Reading a nanobody interface on osmotically inducible protein C

An isoleucine on a strand of osmotically inducible protein C, from Bacillaceae, marks the site on this target. The starting nanobody rests side chains from CDR2 and CDR3 against it, while the CDR3 backbone pairs with the residues on either side. All structures and binding effects described here come from computation, and none has been measured in a laboratory.

Target sequence: MNFTMNKNSFSTQLEYGELTISGDETEGFRPFQLLVSAVAVCSGSVFRQIIDKKRISYKDIHISTTVIRDQEQSNKITDITVHFQLIGMNTSEDTIKKVMELTKRNCPIVQSVKDSIRVEETFELIAE

Starting nanobody: QVQLVESGGGLVQAGGSLRLSCAASGRTSDTGVMGWFRQAPGKEREFVAAILWFVGTTYYADSVKGRFTISRDNAKNTVYLQMNSLKPEDTAVYYCAAGGEFQIGSGRIDAAYWGQGTQVTVSS

Backbone model:
């Protein structure tokens, strides 16, 4: 990847389009949020692939994140919780727990950060 | 959207106990951390305690470890702060906070939602 400096940001051209990154949220996407997004969406994509392979029906999947940062360690991210709201998912909680374990194990981004960031994955089943 | 209502503050003698409550309404999944901050007169607001709502992990400032306990009641969308062995240095306005991110340790605090605060006064 190659990054070009702008006044208050850096930009790179990726296959999907230009990505502009800045610590100032008015000038680009913040690096911290990109890291959290990578963890969340990697988990979400792996989870969905496993669910689809098991032929489990569902209406939707919503993902939210909770982050703890430690100011005494340069605002390092110490914890990321990835919370899944599983809408209309037609299976048992025990099955979802097993799928969550597989998701964590098979997500390359979670595996890449697990020794420095505590990543937890949680869920709730929502009727539709 | 999210509203936080603190209760349980008051006047107490040193060595005494108080229990603060914070009832949340309108919470969504993106408010996955709740906690307590405090501000003494003439000082900056400081972190006291936090709980990760979905996993139950707790965090405490060094100054309150072993004396304060944060807990939650999922059914009531409420967090509690049990404050034991209170000291005059604990005198402050205590604020409930919620959001998708807390910064812990000594320093500045970013939370999406704040309560109005409840006064805790510890007399010597």
């Amino acid at each position: 990847m190659n990054f070009t400096m702008n006044k208050n940001s850096f930009s790179t051209q990726l296959e999907y389009g230009e990505l502009t990154i800045s610590g100032d949220e008015t000038e680009g996407f913040r690096p911290f949020q990109l890291l959290v997004s990578a963890v969340a969406v990697c988990s979400g994509s792996v989870f969905r692939q496993i669910i689809d392979k098991k032929r489990i029906s569902y209406k939707d999947i919503h993902i939210s994140t909770t982050v703890i940062r430690d100011q005494e360690q340069s605002n390092k991210i110490t914890d990321i919780t990835v919370h899944f709201q599983l809408i209309g998912m037609n299976t048992s909680e025990d099955t979802i727990k097993k799928v969550m374990e597989l998701t964590k194990r098979n997500c390359p981004i979670v595996q890449s950060v697990k020794d420095s960031i505590r990543v937890e994955e949680t869920f709730e089943l929502i009727a539709e | 959207q999210v509203q936080l209502v603190e209760s349980g503050g008051g006047l107490v003698q040193a060595g005494g106990s108080l229990r603060l409550s914070c009832a949340a309404s309108g919470r969504t999944s993106d408010t996955g951390v709740m906690g307590w901050f405090r501000q003494a007169p003439g000082k900056e607001r400081e972190f006291v305690a936090a709980i990760l709502w979905f996993v139950g992990t707790t965090y405490y400032a060094d100054s309150v470890k072993g004396r304060f306990t944060i807990s939650r009641d999922n059914a009531k969308n409420t967090v509690y702060l049990q404050m034991n062995s209170l000291k005059p240095e604990d005198t402050a306005v205590y604020y409930c906070a919620a959001g998708g991110e807390f910064q812990i340790g000594s320093g500045r605090i970013d939370a999406a939602y704040w309560g109005q605060g409840t006064q805790v006064t510890v007399s010597s």

Numbering runs sequentially along each chain, without an antibody scheme, which makes that isoleucine target I68. Target residues are always labelled as such, and all others belong to the nanobody. Each mutant is built on the best design so far.

Mutant 1 combines S29L, L52I, G100P and E101D. Beforehand, the backbones of S29 and G100 hydrogen-bond to target S64 and V67 respectively, L52 rests on target I68, and E101 forms a salt bridge with target R69. Our calculations indicate that the set is roughly neutral toward complex formation, and the starting design stays. The shorter D101 loses the salt bridge, while L29 lies against target S64 and Q85 and I52 also reaches target D79. Gains and losses may cancel.

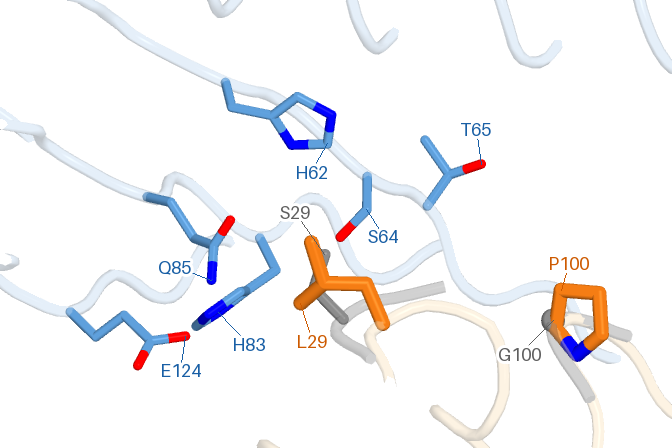
S29L and G100P near target S64, T65 and Q85, with old side chains gray, new ones orange and target residues blue. Here and below, any dashes link polar atoms that lie close in one sampled model; a bond that most other predictions lack is treated as absent in the text.

Mutant 2 carries Y59R and G107T. Y59 leans on target I68 and hydrogen-bonds to target D79, while G107 grazes target Q71. The predicted consequence is weakened binding, so neither change is kept. R59 forms a salt bridge with target D79 but gives up the isoleucine contact and sits near target R118, whose positive charge probably repels it. T107 remains marginal.

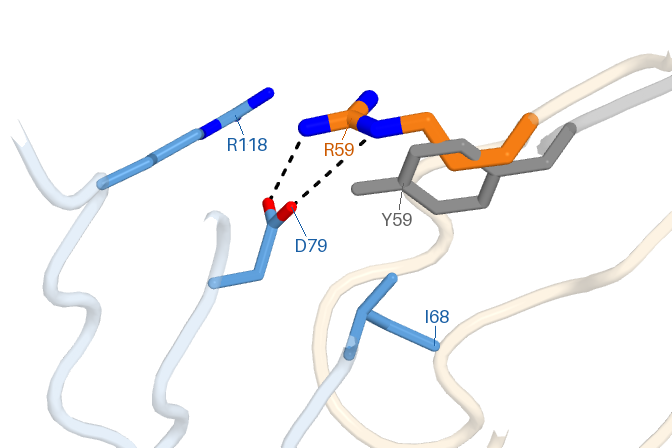
Y59R beside target I68, D79 and R118.

Mutant 3 makes the single change G100R, at a CDR3 glycine whose backbone pairs with target V67. The modelled interaction gains strength over the starting design, making this the best design so far. R100 keeps that pairing and adds no contact of its own. Elsewhere, Q103 gains a hydrogen bond to target N75, and S29 loses its bond to target S64. Replacing a flexible glycine may steady the loop.

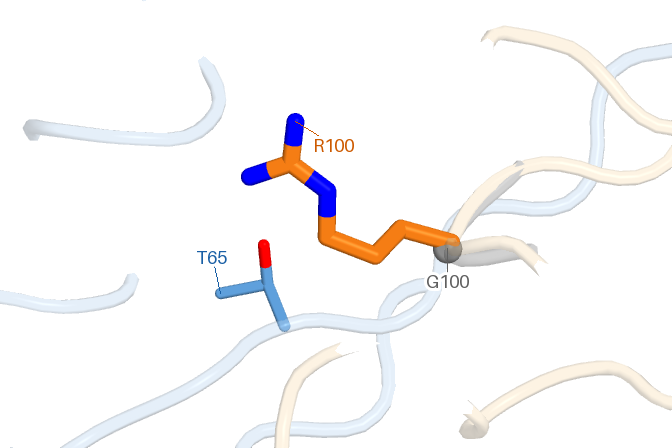
G100R near target T65.

Mutant 4 introduces S29W, G32V, V55Y and Y59F. V55 sits against target E120, while S29, G32 and Y59 now only brush target S64, T66 and I68 respectively. Our calculations indicate that these changes strongly disfavor complex formation, and they are dropped. No reliable bound arrangement emerges. Added bulk may crowd the interface, but no single change can be blamed.

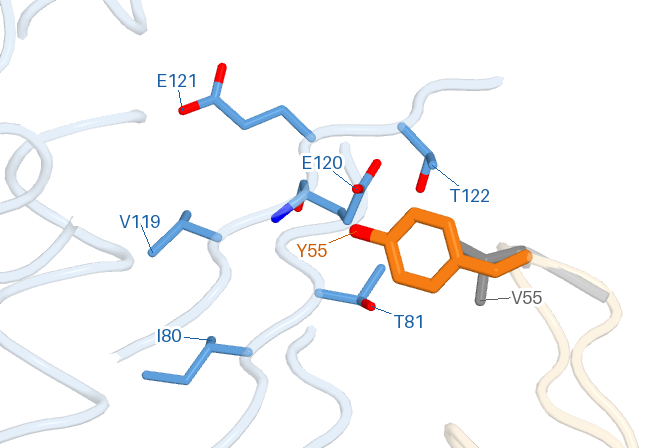
V55Y, laid onto the earlier design's pose, near target T81, E120 and T122.

Mutant 5 has only F102W. F102 pairs its backbone with target V67 and R69 and lays its ring on target I68. The computed consequence is greatly weakened binding, so phenylalanine stays. W102 keeps the backbone bonds but loses the ring contact, and neighboring Q103 lets go of target Q71 and N75. The larger ring may shift this stretch of CDR3.

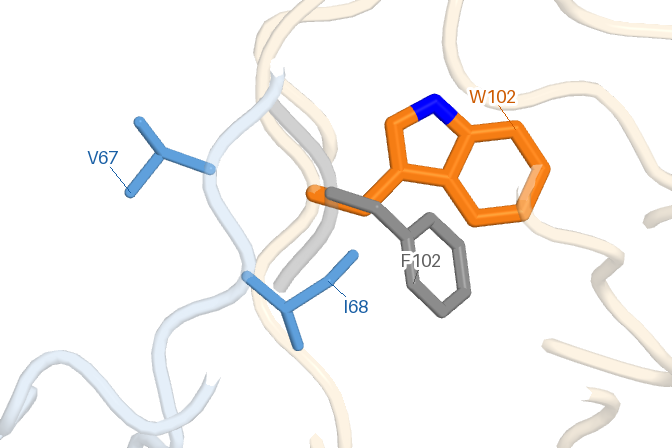
F102W beside target V67 and I68.

Mutant 6 brings together L52M, R100Y, E101V and F102N. L52 and F102 touch target I68, R100 pairs with the backbone of target V67, and E101 bridges to target R69. The predicted interaction loses much of its strength against the best design so far, which stands. The mutant cannot be placed with confidence. Trading an aromatic ring for a small polar group beside an isoleucine is one plausible cause.

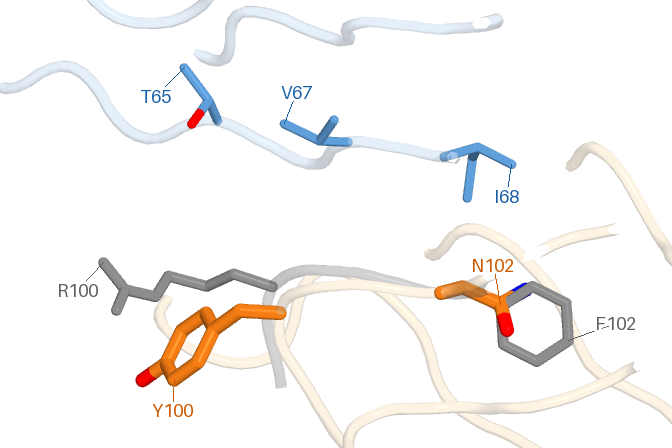
F102N and R100Y with target T65, V67 and I68.

Mutant 7 pairs V33E with G105E, at residues that lightly touch target T66 and Q71 respectively. Our calculations indicate that the pair strongly disfavors complex formation, and it is set aside. There is no dependable pose to read contacts from. Either site may lack room for a long, charged side chain that needs to stay hydrated.

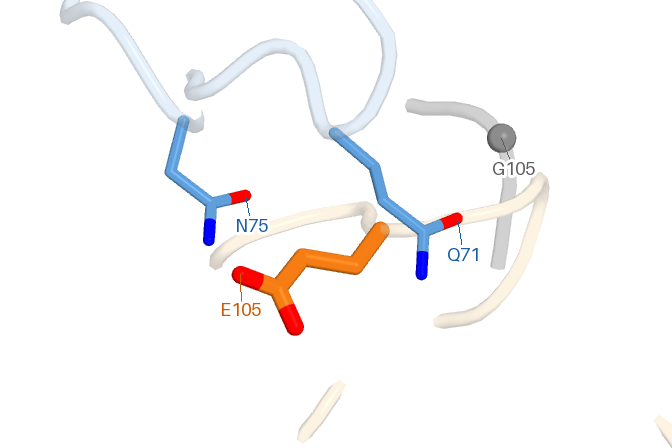
G105E, superimposed on the earlier design's pose, near target Q71 and N75.

Mutant 8 combines F102W with S106K. F102 lies on target I68, and the S106 backbone hydrogen-bonds to target Q71. The expected consequence is much weaker binding, and neither change is kept. K106 loses that hydrogen bond. W102 does touch target I68 this time, so lost packing there cannot explain both tryptophan mutants. Both lose the Q103 contacts with target Q71 and N75, which suggests a disturbed loop.

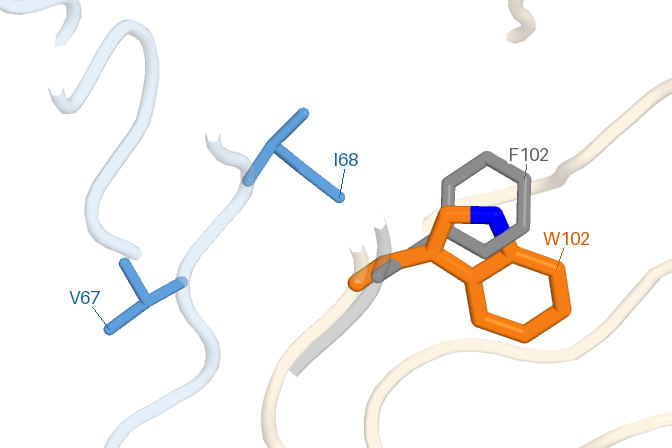
F102W with target V67 and I68.

Mutant 9 carries L52K, R100K, E101Y and R108Y. L52 touches target I68, R100 pairs with target V67, E101 bridges to target R69, and R108 has no lasting contact. The modelled interaction gains strength over the best design so far, and all four changes are carried forward. K52 still touches target I68 and adds salt bridges to target D79 and E120. Lysine seems suited to this spot, with a hydrocarbon stem for the isoleucine and a charged tip for the acids. Y101 lies against target F32, V67 and R69, K100 keeps the backbone pairing, and Y108 stays unengaged. No change is isolated, so the credit belongs to the set.

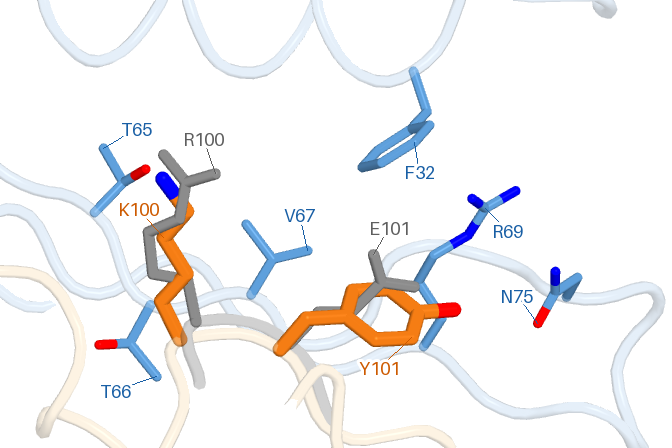
E101Y and R100K among target F32, T65, V67 and R69.

Mutant 10 introduces V33I, Y101E, I104S and A112S. V33 touches target T66, Y101 covers target F32, V67 and R69, and A112 has no stable partner. I104 rests on target I68 and D70 and pairs with the backbone of target R69 and Q71. Our calculations indicate that the set disfavors complex formation, so it is dropped. E101 regains its salt bridge but covers less surface. S104 holds only target R69, and Q103 loses its contacts. Lost nonpolar packing probably outweighs the restored charge pair.

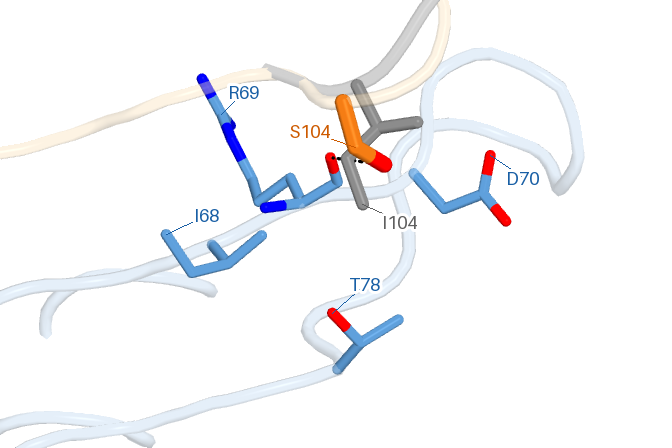
I104S near target I68, R69, D70 and T78.

Mutant 11 alters CDR3 with Y101F, F102I, G105D and S106V. Y101 and F102 lie along target V67 to R69, while G105 skims target Q71 and the S106 backbone bonds to it. The predicted consequence is severely weakened binding, and the changes are discarded. With no trustworthy pose, contacts cannot explain the loss, though branched side chains and the removal of a glycine could reshape the loop.

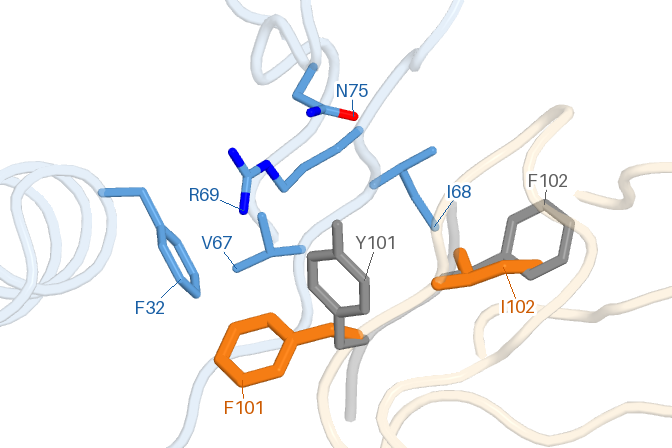
F102I and Y101F with target F32, V67, I68 and R69.

Mutant 12 pairs R27P with F102I. R27 currently forms a salt bridge with target E124, and F102 rests on target I68. The computed interaction loses a great deal of strength against the best design so far, which is retained. No convincing pose is found. Proline cannot make the salt bridge, and isoleucine may fit poorly in place of the ring, but the effects cannot be separated.

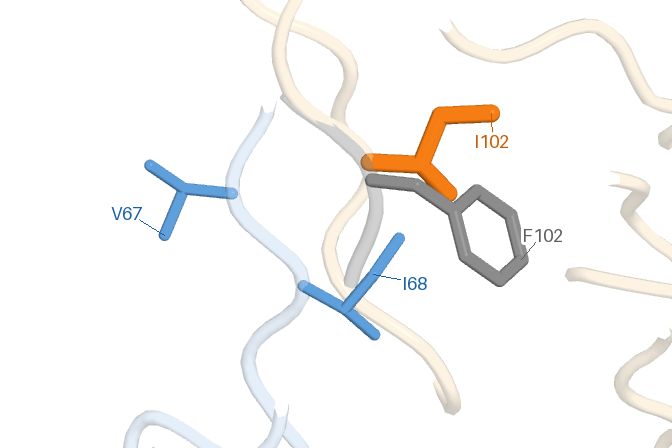
F102I beside target V67 and I68.

Mutant 13 combines K100I, Y101A, I104S and S106D. The old residues follow target V67 to Q71, with K100, I104 and S106 making backbone bonds and Y101 and I104 supplying packing. Our calculations indicate that these changes strongly disfavor complex formation, and none is kept. The placement is uncertain. As in mutant 10, shrinking Y101 and I104 together may remove too much contact surface.

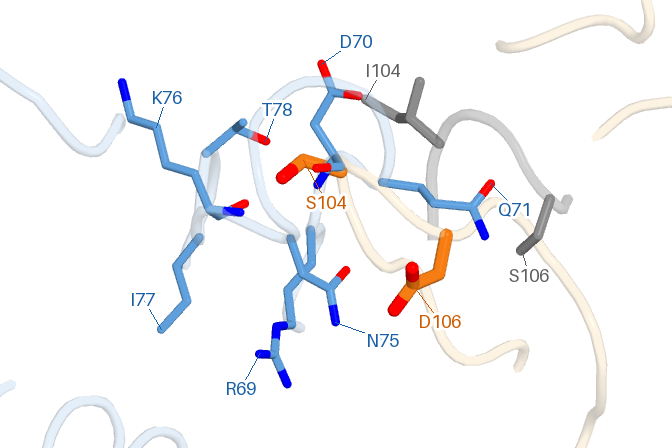
I104S and S106D, overlaid on the earlier design's pose, near target R69, D70, Q71 and N75.

Mutant 14 carries T31M and T57D. Neither threonine has a steady target contact at this stage. The predicted consequence is strengthened binding, and both changes join the best design so far. D57 forms a salt bridge with target R118, although it also lies near the like charges of target D79 and E120, which K52 may help offset. M31 finds no stable partner, but nearby T28 gains hydrogen bonds to target Q85 and E124. Either change could be responsible.

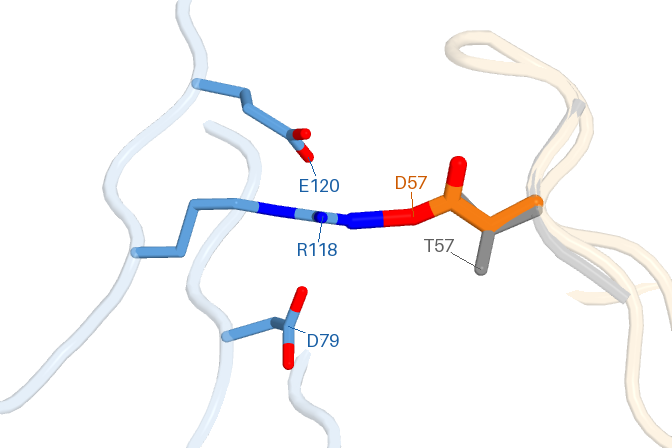
T57D with target D79, R118 and E120.

Mutant 15 introduces G32R, F54I, Y59I and G105S. F54 lies across target H83 and T122, while G32, Y59 and G105 just reach target T66, I68 and Q71 respectively. The modelled interaction is far weaker than that of the best design so far, and the changes are dropped. No reliable pose remains, so loss of the F54 ring and crowding at the former glycines are only possible explanations.

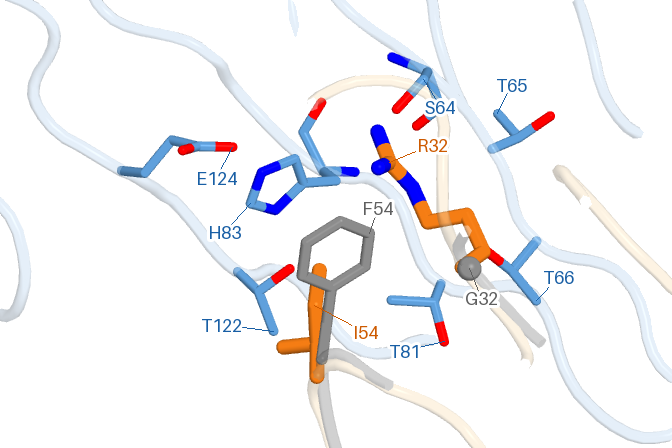
F54I and G32R, laid onto the earlier design's pose, near target T66, H83 and T122.

The best design overall is mutant 14, which is predicted to bind far better than the start. It differs from the starting nanobody by T31M, L52K, T57D, G100K, E101Y and R108Y.

Final sequence: QVQLVESGGGLVQAGGSLRLSCAASGRTSDMGVMGWFRQAPGKEREFVAAIKWFVGDTYYADSVKGRFTISRDNAKNTVYLQMNSLKPEDTAVYYCAAGKYFQIGSGYIDAAYWGQGTQVTVSS

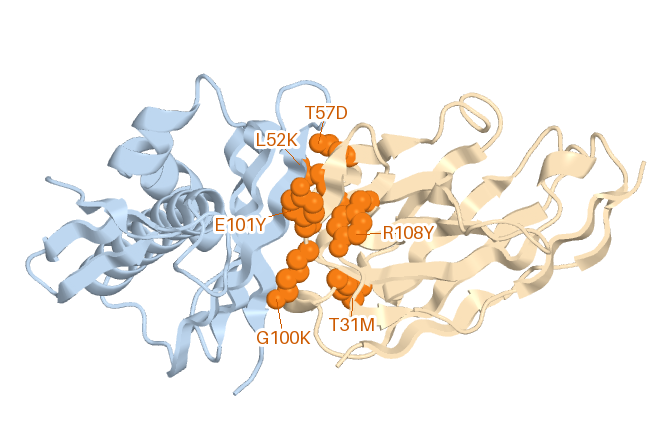
The whole final complex, with the target pale blue, the nanobody pale orange and side chains that differ from the start as orange spheres.

For this target, the predictions favor a CDR3 whose backbone pairs with target V67, R69 and Q71 through positions 100, 102 and 104. Along that stretch they favor arginine or lysine over glycine at 100, tyrosine at 101 against target V67 and R69, and phenylalanine at 102 and isoleucine at 104 against target I68. Q103 hydrogen-bonds to target N75 in every improved design.

In CDR2, the favored design matches a patch of mixed charge, with K52 facing target D79 and E120 and D57 facing target R118. It also keeps aromatic F54 on target H83 and T122 and compact V55 on target E120, while T28 in CDR1 offers a polar group to target Q85 and E124.

The predictions argue most directly against tryptophan at 102. Other warnings come from combined changes and are less certain: isoleucine or asparagine at 102, serine at 104, arginine at 59 beside target R118, and replacing the glycines at 32 and 105.